# Reshaping a minibinder against an InsQ/TnpB family protein

The target was an RNA-guided endonuclease of the InsQ/TnpB family from Bacillota.

Target sequence: MIRAKKVRLCPTKEQEKQLWQSSGTARWIFNWTLKMQEMNHRFGGKFISNNDLRKHITKMKKRPKYVWLNNVSNNIAKQAVKDACDAYKKWFNSMTGKSCLKAEKTRFKSRKKSKPAFYNDTIKLKVKPKSVLLEKIGWVKTSEQLPMNRKYSNPRVSFDGKYWYISVGIDEEQPSTALNR

Starting binder: MTREERIKRNARRVLELYRQGEITDHLDVIEELLDALDDDDDDDDDDAESFFDRLARAFRRAREEQ

Predicted complex (target, then binder):
């Protein structure tokens, strides 16, 4: 009963800058998390939990070098860390017993191959006629109406090479005609 | 100074701070080592792999001494 819905965004110039910033930050955090996990493993440490990495990022945001991390939603960072930890754990477990020194490019999100994308918090997603509220970006116009007054799940914003889109899971009741009541 | 020489110098400094007790948080050490090795936009670096192995060994010894 959950259907995926993908709708094209129509951002302003300023909103598009924020979309690029958000997706670039999400990719950076994903790759940074993989580097932290890999470096920690090489140093004999155990897998680092999502929570420990999130706490560390919160501390990093106070350093001048990393203050730019505050420019995007904290939920983008949270999800990017989780996605990277999940990917690292799955990949490492599948490679148990093998030396895998040469697989680094398949583990990192390269600027050339990965689609720009980021998570928007499900609770903070709001929908009105031909607009969606993106956290820290504002109301962004859409090319068509995203179904309103629904239970949404896992909102993701992405760029396909030409346009920006929002994809969401929607929990919809089956539409019925008067004959099926 | 070459990129590699700068990376090695910064990494040695971080490990010395860890051995002296100036840096005590494990994740802070790893972050500082990543900063020392972070050289954006470079291609593959086979020397980096050997360097990471040497650093990992030194770091484990420093942890055991604490």

All structures and outcomes described here were predicted by a model, and none was measured experimentally.

## 1. Positions 30, 49 and 59

The binder received methionine in place of Ile30, arginine in place of Glu49 and tyrosine in place of Phe59. The old residues had met the target's Met36 and Met39, Arg42, and Phe43, respectively.

A large predicted gain made this mutant the template, the design on which further swaps were built. Met30 additionally reached the target's Asn40 and Phe43, Tyr59 stayed on Phe43, and Arg49 only grazed Arg42. Broader packing may have helped, though no swap was tested alone.

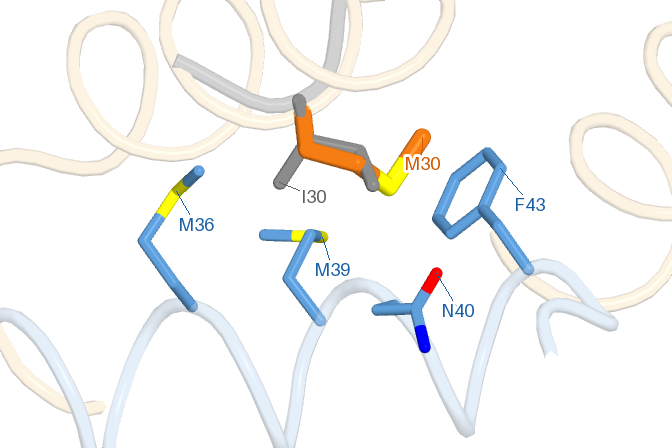
Methionine in place of Ile30 beside Met36, Met39, Asn40 and Phe43, with the old side chain gray, the new one orange and target residues blue. Here and below, any dashes link polar atoms that lie close in one sampled model; a bond that most other predictions lack is treated as absent in the text.

## 2. Position 45

Glutamate went in place of binder Asp45, which had no stable contact with the target.

The mutant heavily underperformed the template in silico. Glu45 found no partner either, and binder Phe52 left the target's Phe43, but these contacts hardly explained so large a loss.

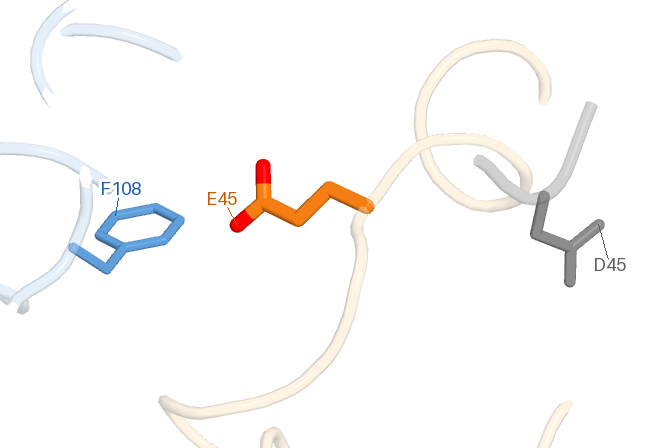
Glutamate in place of Asp45 near the target's Phe108, with the old binder overlaid on the new pose.

## 3. Position 32

This mutant had alanine in place of Glu32, which had formed a salt bridge with the target's Arg63.

A predicted loss followed. Alanine made no lasting contact, suggesting that the charge pair had been useful.

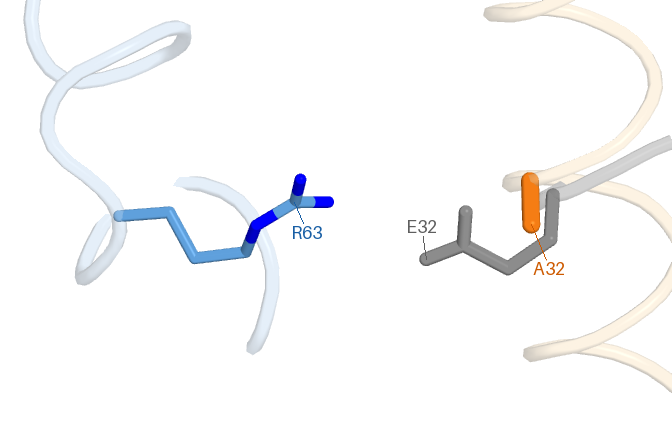
Alanine in place of Glu32 near the target's Arg63.

## 4. Position 55

Alanine was put in place of Leu55, a third-helix residue resting against the target's Phe43.

The mutant outperformed the template in silico and replaced it. Ala55 still touched that ring, now joined by binder His26, while binder Asp41 reached the target's Arg27. Less bulk may have let the binder settle differently.

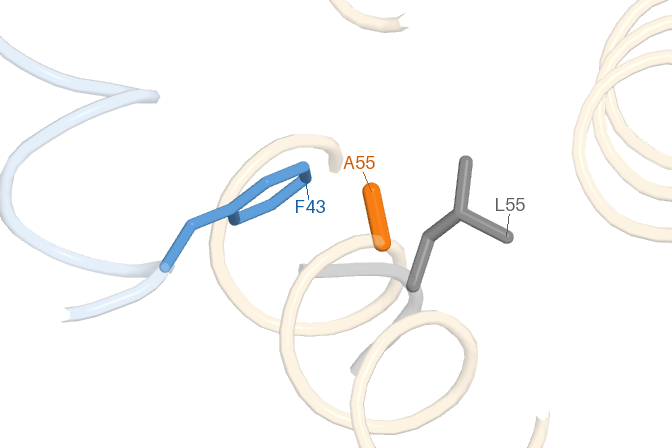
Alanine in place of Leu55 beside the target's Phe43, with the old binder overlaid on the new pose.

## 5. Positions 31, 43 and 48

The binder took serine in place of Glu31, glutamate in place of Asp43 and isoleucine in place of Ala48. Glu31 had engaged the target's His56, Met60 and Arg63, Asp43 had no partner, and Ala48 had skimmed the target's Phe108.

The result was a predicted gain, and all three swaps entered the template. Ser31 kept the hydrogen bond to His56, Glu43 stayed free, and Ile48 leaned on Phe108. Binder Leu34 also reached the target's Trp32. The added hydrophobic contact plausibly contributed.

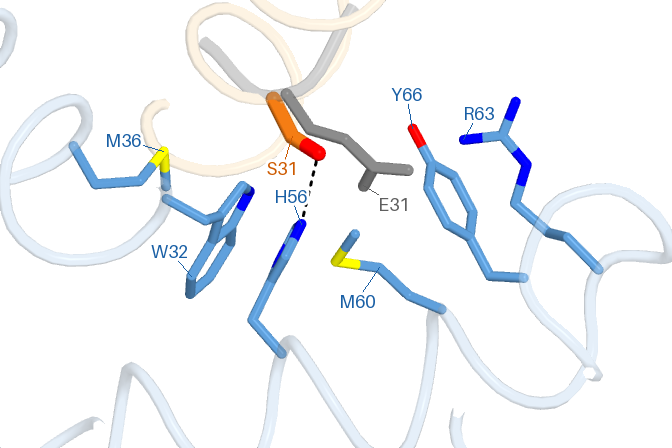
Serine in place of Glu31 near the target's His56, Met60 and Arg63.

## 6. Positions 45, 59 and 60

The swaps were phenylalanine in place of Asp45, arginine in place of Tyr59 and methionine in place of Arg60. Asp45 by now hydrogen-bonded to the backbone of the target's Phe108, while Tyr59 lay on its Phe43 and Arg60 brushed its Arg42.

In silico, the mutant underperformed badly. The binder shifted, Phe45 touched Phe108 without that bond, and the other new residues made no stable contact. Losing the bond or the aromatic pairing could have been responsible.

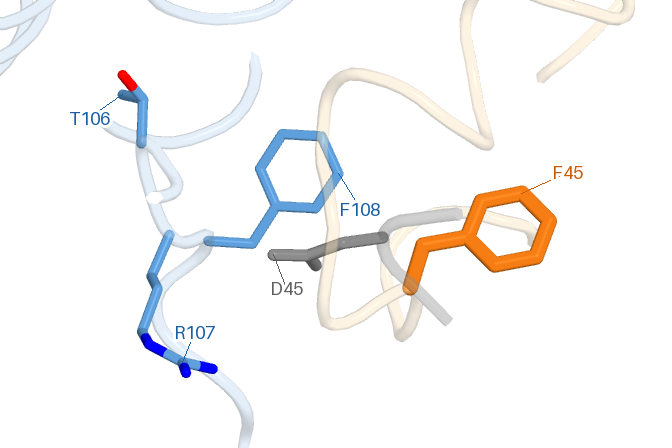
Phenylalanine in place of Asp45 near the target's Thr106, Arg107 and Phe108.

## 7. Position 41

Threonine stood in place of Asp41, a loop residue that had formed salt bridges with the target's Arg27 and Lys35 and hydrogen bonds with its Asn31 and the Arg111 backbone.

The predicted loss was large. Thr41 held none of these contacts, probably because a neutral hydroxyl could not replace a carboxylate among positive charges.

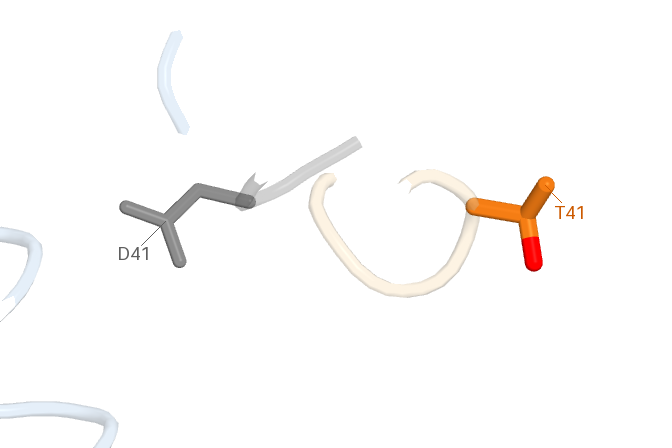
Threonine in place of Asp41, with the old binder overlaid on the new pose and no target residue near enough to draw.

## 8. Positions 34, 42 and 45

This mutant carried alanine in place of Leu34, tyrosine in place of Asp42 and alanine in place of Asp45. Leu34 had nestled against the target's Trp32, Lys35, Met36 and Met39, and the aspartates had engaged its Arg111 and Phe108, respectively.

It underperformed in silico. In an altered pose, Tyr42 reached the target's Asn31, Lys35, Phe108 and Ser110, but Ala34 kept only Lys35 and Ala45 lost contact. The new ring apparently could not compensate.

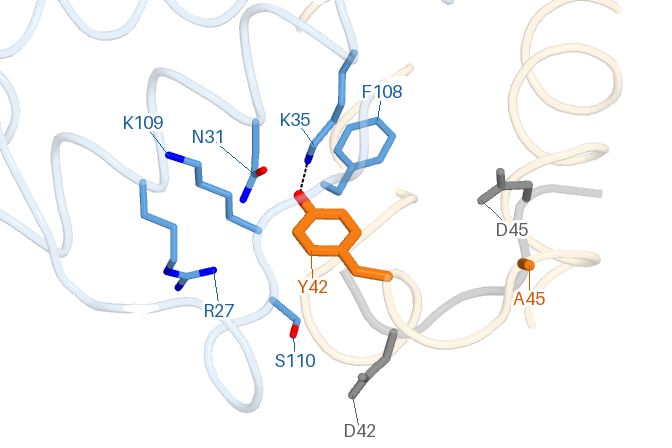
Tyrosine in place of Asp42 and alanine in place of Asp45 near the target's Asn31, Lys35, Phe108 and Ser110, with the old binder overlaid on the new pose.

## 9. Positions 27, 29 and 45

Isoleucine went in place of Leu27, leucine in place of Val29 and alanine in place of Asp45. Leu27 had touched the target's Met36 and Ile48, Val29 had grazed its Phe43, and Asp45 had bonded to its Phe108.

A steep predicted loss resulted. Ile27 moved to the target's Asp52 and His56, Leu29 was unengaged, and Ala45 lacked the hydrogen bond. Giving up hydrophobic partners for polar ones may have contributed.

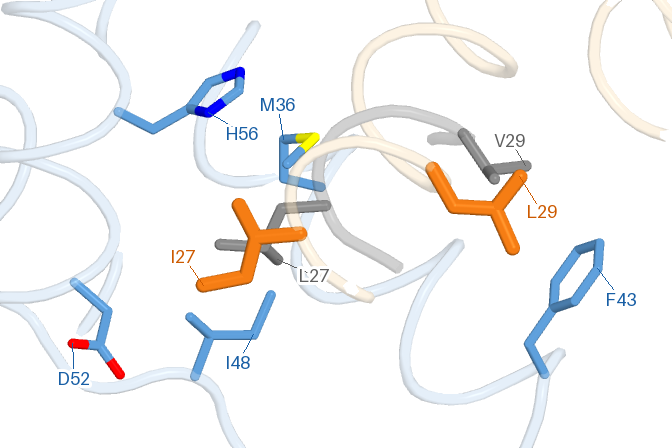
Isoleucine in place of Leu27 and leucine in place of Val29 near the target's Met36, Phe43, Ile48, Asp52 and His56.

## 10. Position 41

The sole swap was glycine in place of Asp41, the partner of the target's Arg27, Asn31, Lys35 and Arg111.

This mutant underperformed severely in silico. Gly41 made no stable contact, the binder moved, and its Asp40 let go of Arg111. As with threonine, the missing carboxylate had probably anchored the loop.

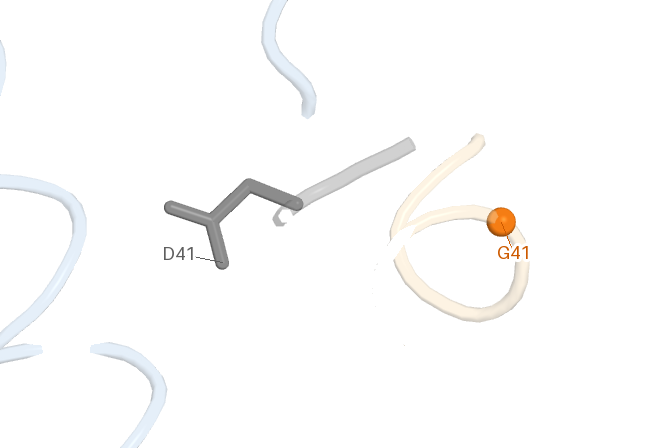
Glycine in place of Asp41, with the old binder overlaid on the new pose and no target residue within drawing range.

## 11. Positions 40, 52 and 60

The binder had glutamate in place of Asp40, leucine in place of Phe52 and glutamine in place of Arg60. Asp40 had held the target's Arg111, Phe52 had covered its Lys35, Glu38, Met39 and Arg42, and Arg60 had skimmed Arg42.

Predicted performance was essentially level, and the template stayed. Glu40 disengaged, Leu52 kept all but Glu38, and Gln60 reached the target's Phe43. Binder Asp41 gained a salt bridge to Arg111, perhaps offsetting the one lost.

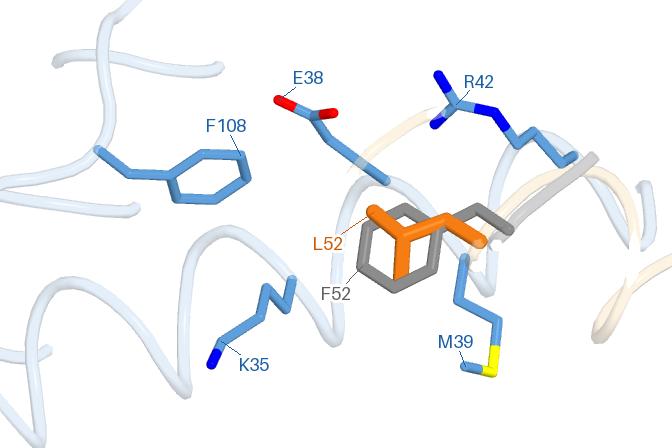
Leucine in place of Phe52 beside the target's Lys35, Glu38, Met39 and Arg42.

## 12. Positions 27, 31 and 48

The mutant combined phenylalanine in place of Leu27, tyrosine in place of Ser31 and glutamate in place of Ile48. The originals had met the target's Met36 and Ile48, His56, and Phe108, respectively.

It suffered a large predicted loss. Both rings contacted the target's His56 and Glu48 paired with its Lys35, yet binder Leu34 lost the target's Trp32. The bulkier rings may have disturbed the second helix's seating.

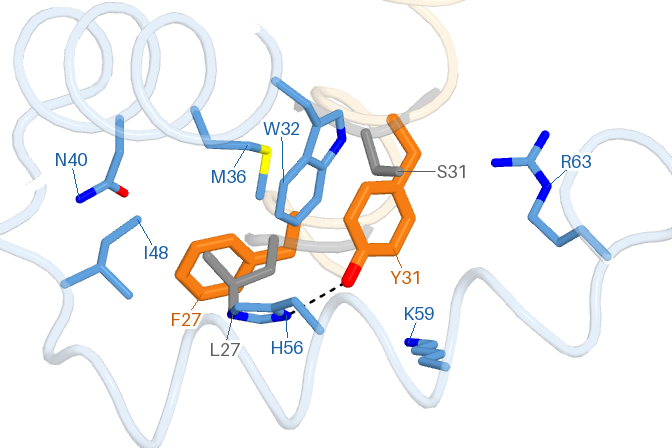
Tyrosine in place of Ser31 and phenylalanine in place of Leu27 near the target's Met36, Ile48, His56 and Lys59.

## 13. Positions 25, 34 and 42

Asparagine went in place of Asp25, methionine in place of Leu34 and glutamate in place of Asp42. Asp25 had brushed the target's Lys59, Leu34 had filled the patch around its Trp32, and Asp42 had paired with its Arg111.

The mutant underperformed by a wide margin in silico. Asn25 was free, Met34 missed Trp32, and Glu42 switched to the target's Lys35. An accompanying shift in pose, which broke salt bridges elsewhere, may have caused the loss.

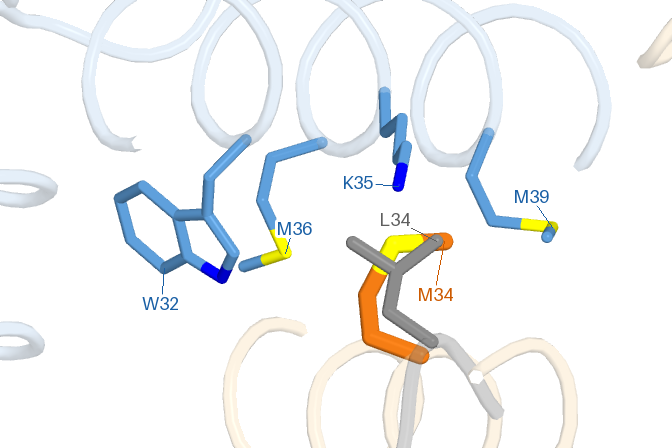
Methionine in place of Leu34 beside the target's Trp32, Lys35, Met36 and Met39.

## 14. Positions 34, 40 and 45

Here methionine stood in place of Leu34, tyrosine in place of Asp40 and glutamine in place of Asp45. Their predecessors had touched the target's Trp32 patch, Arg111 and Phe108, respectively.

The outcome was a predicted loss. Met34 kept Trp32 but missed the target's Met36, Gln45 preserved the backbone bond, and Tyr40 found no partner. Binder Asp41 lost its salt bridge to the target's Arg27, which binder Asp42 took up, so the rearranged loop may have fitted less well.

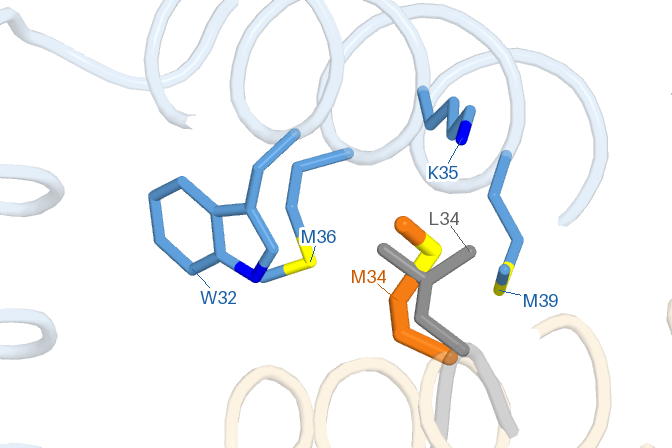
Methionine in place of Leu34 near the target's Trp32, Lys35, Met36 and Met39.

## 15. Positions 31, 45 and 59

The swaps were histidine in place of Ser31, alanine in place of Asp45 and glycine in place of Tyr59, residues that had met the target's His56, Phe108 and Phe43, respectively.

A major predicted loss ensued. His31 spread to the target's Trp32, Met36, Met60 and Tyr66, but the binder shifted, Ala45 lacked the hydrogen bond and Gly59 lost contact. Glycine could also have loosened the helix.

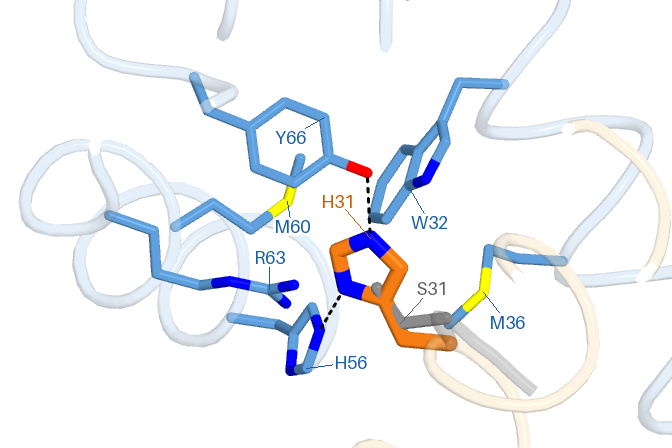
Histidine in place of Ser31 among the target's Trp32, Met36, His56, Met60 and Tyr66.

## 16. Positions 25, 41 and 48

The binder carried glutamate in place of Asp25, threonine in place of Asp41 and serine in place of Ile48. The old residues had grazed the target's Lys59, gripped its Arg27 and Lys35, and touched its Phe108, respectively.

In silico, it underperformed sharply. None of the new residues held a contact, and the Asp41 swap, very costly alone, probably sufficed to explain the result.

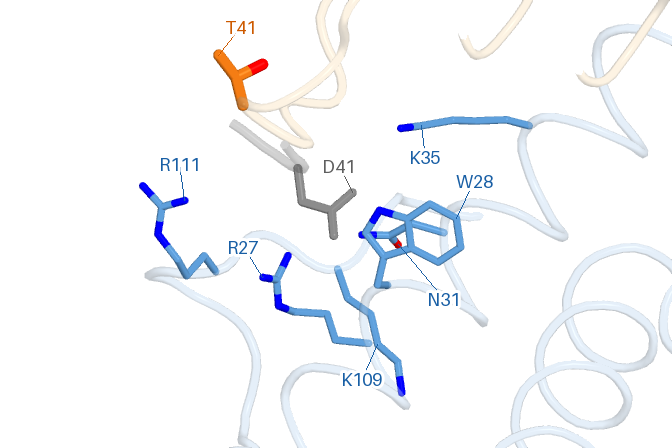
Threonine in place of Asp41 near the target's Arg27, Asn31, Lys35 and Arg111.

## 17. Positions 45, 49 and 59

Glutamate went in place of Asp45, asparagine in place of Arg49 and leucine in place of Tyr59. Asp45 and Tyr59 had engaged the target's Phe108 and Phe43, while Arg49 by now reached its Glu38, Lys105, Thr106 and Phe108.

The predicted loss was substantial. Asn49 bonded only to the target's Arg42, Glu45 made glancing contacts and Leu59 made none. Shorter side chains at 49 and 59 may have fallen short, though Glu45 alone had already been costly.

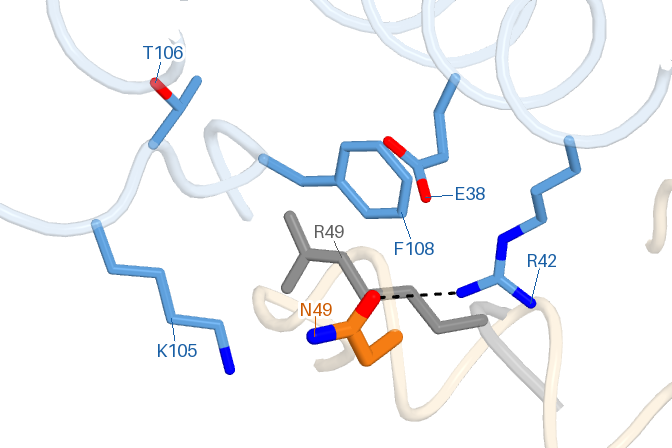
Asparagine in place of Arg49 near the target's Glu38, Arg42, Lys105, Thr106 and Phe108.

## 18. Positions 27, 34 and 55

This mutant had methionine in place of Leu27, alanine in place of Leu34 and proline in place of Ala55. The originals had rested on the target's Met36 and Ile48, Trp32 patch, and Phe43, respectively.

It greatly underperformed in silico. Met27 added the target's Leu53 and His56, but Ala34 kept only its Lys35 and Pro55 lost contact. Reduced packing and a helix strained by proline were both plausible causes.

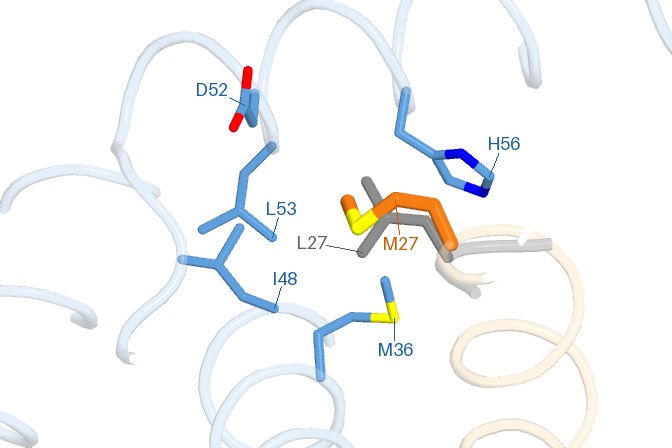
Methionine in place of Leu27 beside the target's Met36, Ile48, Leu53 and His56.

## What the predictions favored

Mutant 5 was the best overall, a large predicted gain over the start with a confidently modelled interface. It carried Met30, Ser31, Glu43, Ile48, Arg49, Ala55 and Tyr59.

Final binder: MTREERIKRNARRVLELYRQGEITDHLDVMSELLDALDDDDDEDDDDIRSFFDRAARAYRRAREEQ

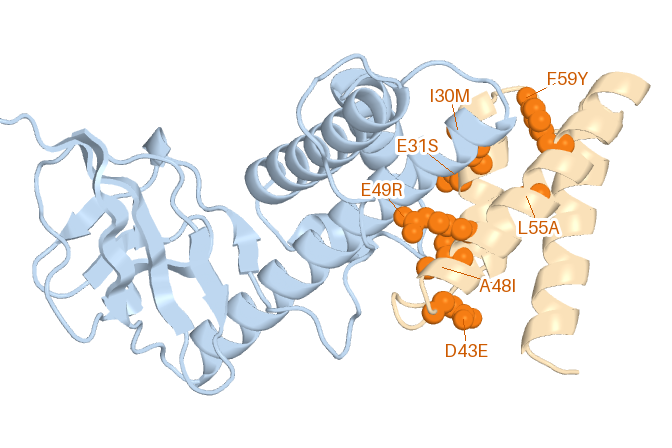
The final complex, with the target pale blue, the binder pale orange and side chains changed from the start as orange spheres.

The predictions favored acidic binder residues facing the target's positive charges, above all Asp41 at Arg27 and Lys35, and also Glu32 at Arg63. Aspartate was preferred to glutamate at binder position 45, and alanine to leucine at 55.

Combined swaps gave weaker evidence for the rest. They favored hydrophobic Leu27, Met30 and Leu34 against the target's Trp32, Met36 and Met39 surface, a small hydrogen-bonding Ser31 at its His56, aromatic Tyr59 on its Phe43, and Ile48 and the long Arg49 by its Phe108.

The changes to avoid were removing the binder's anchoring carboxylates and, more tentatively, trimming Leu34, putting rings at position 31, or introducing glycine or proline into the third helix.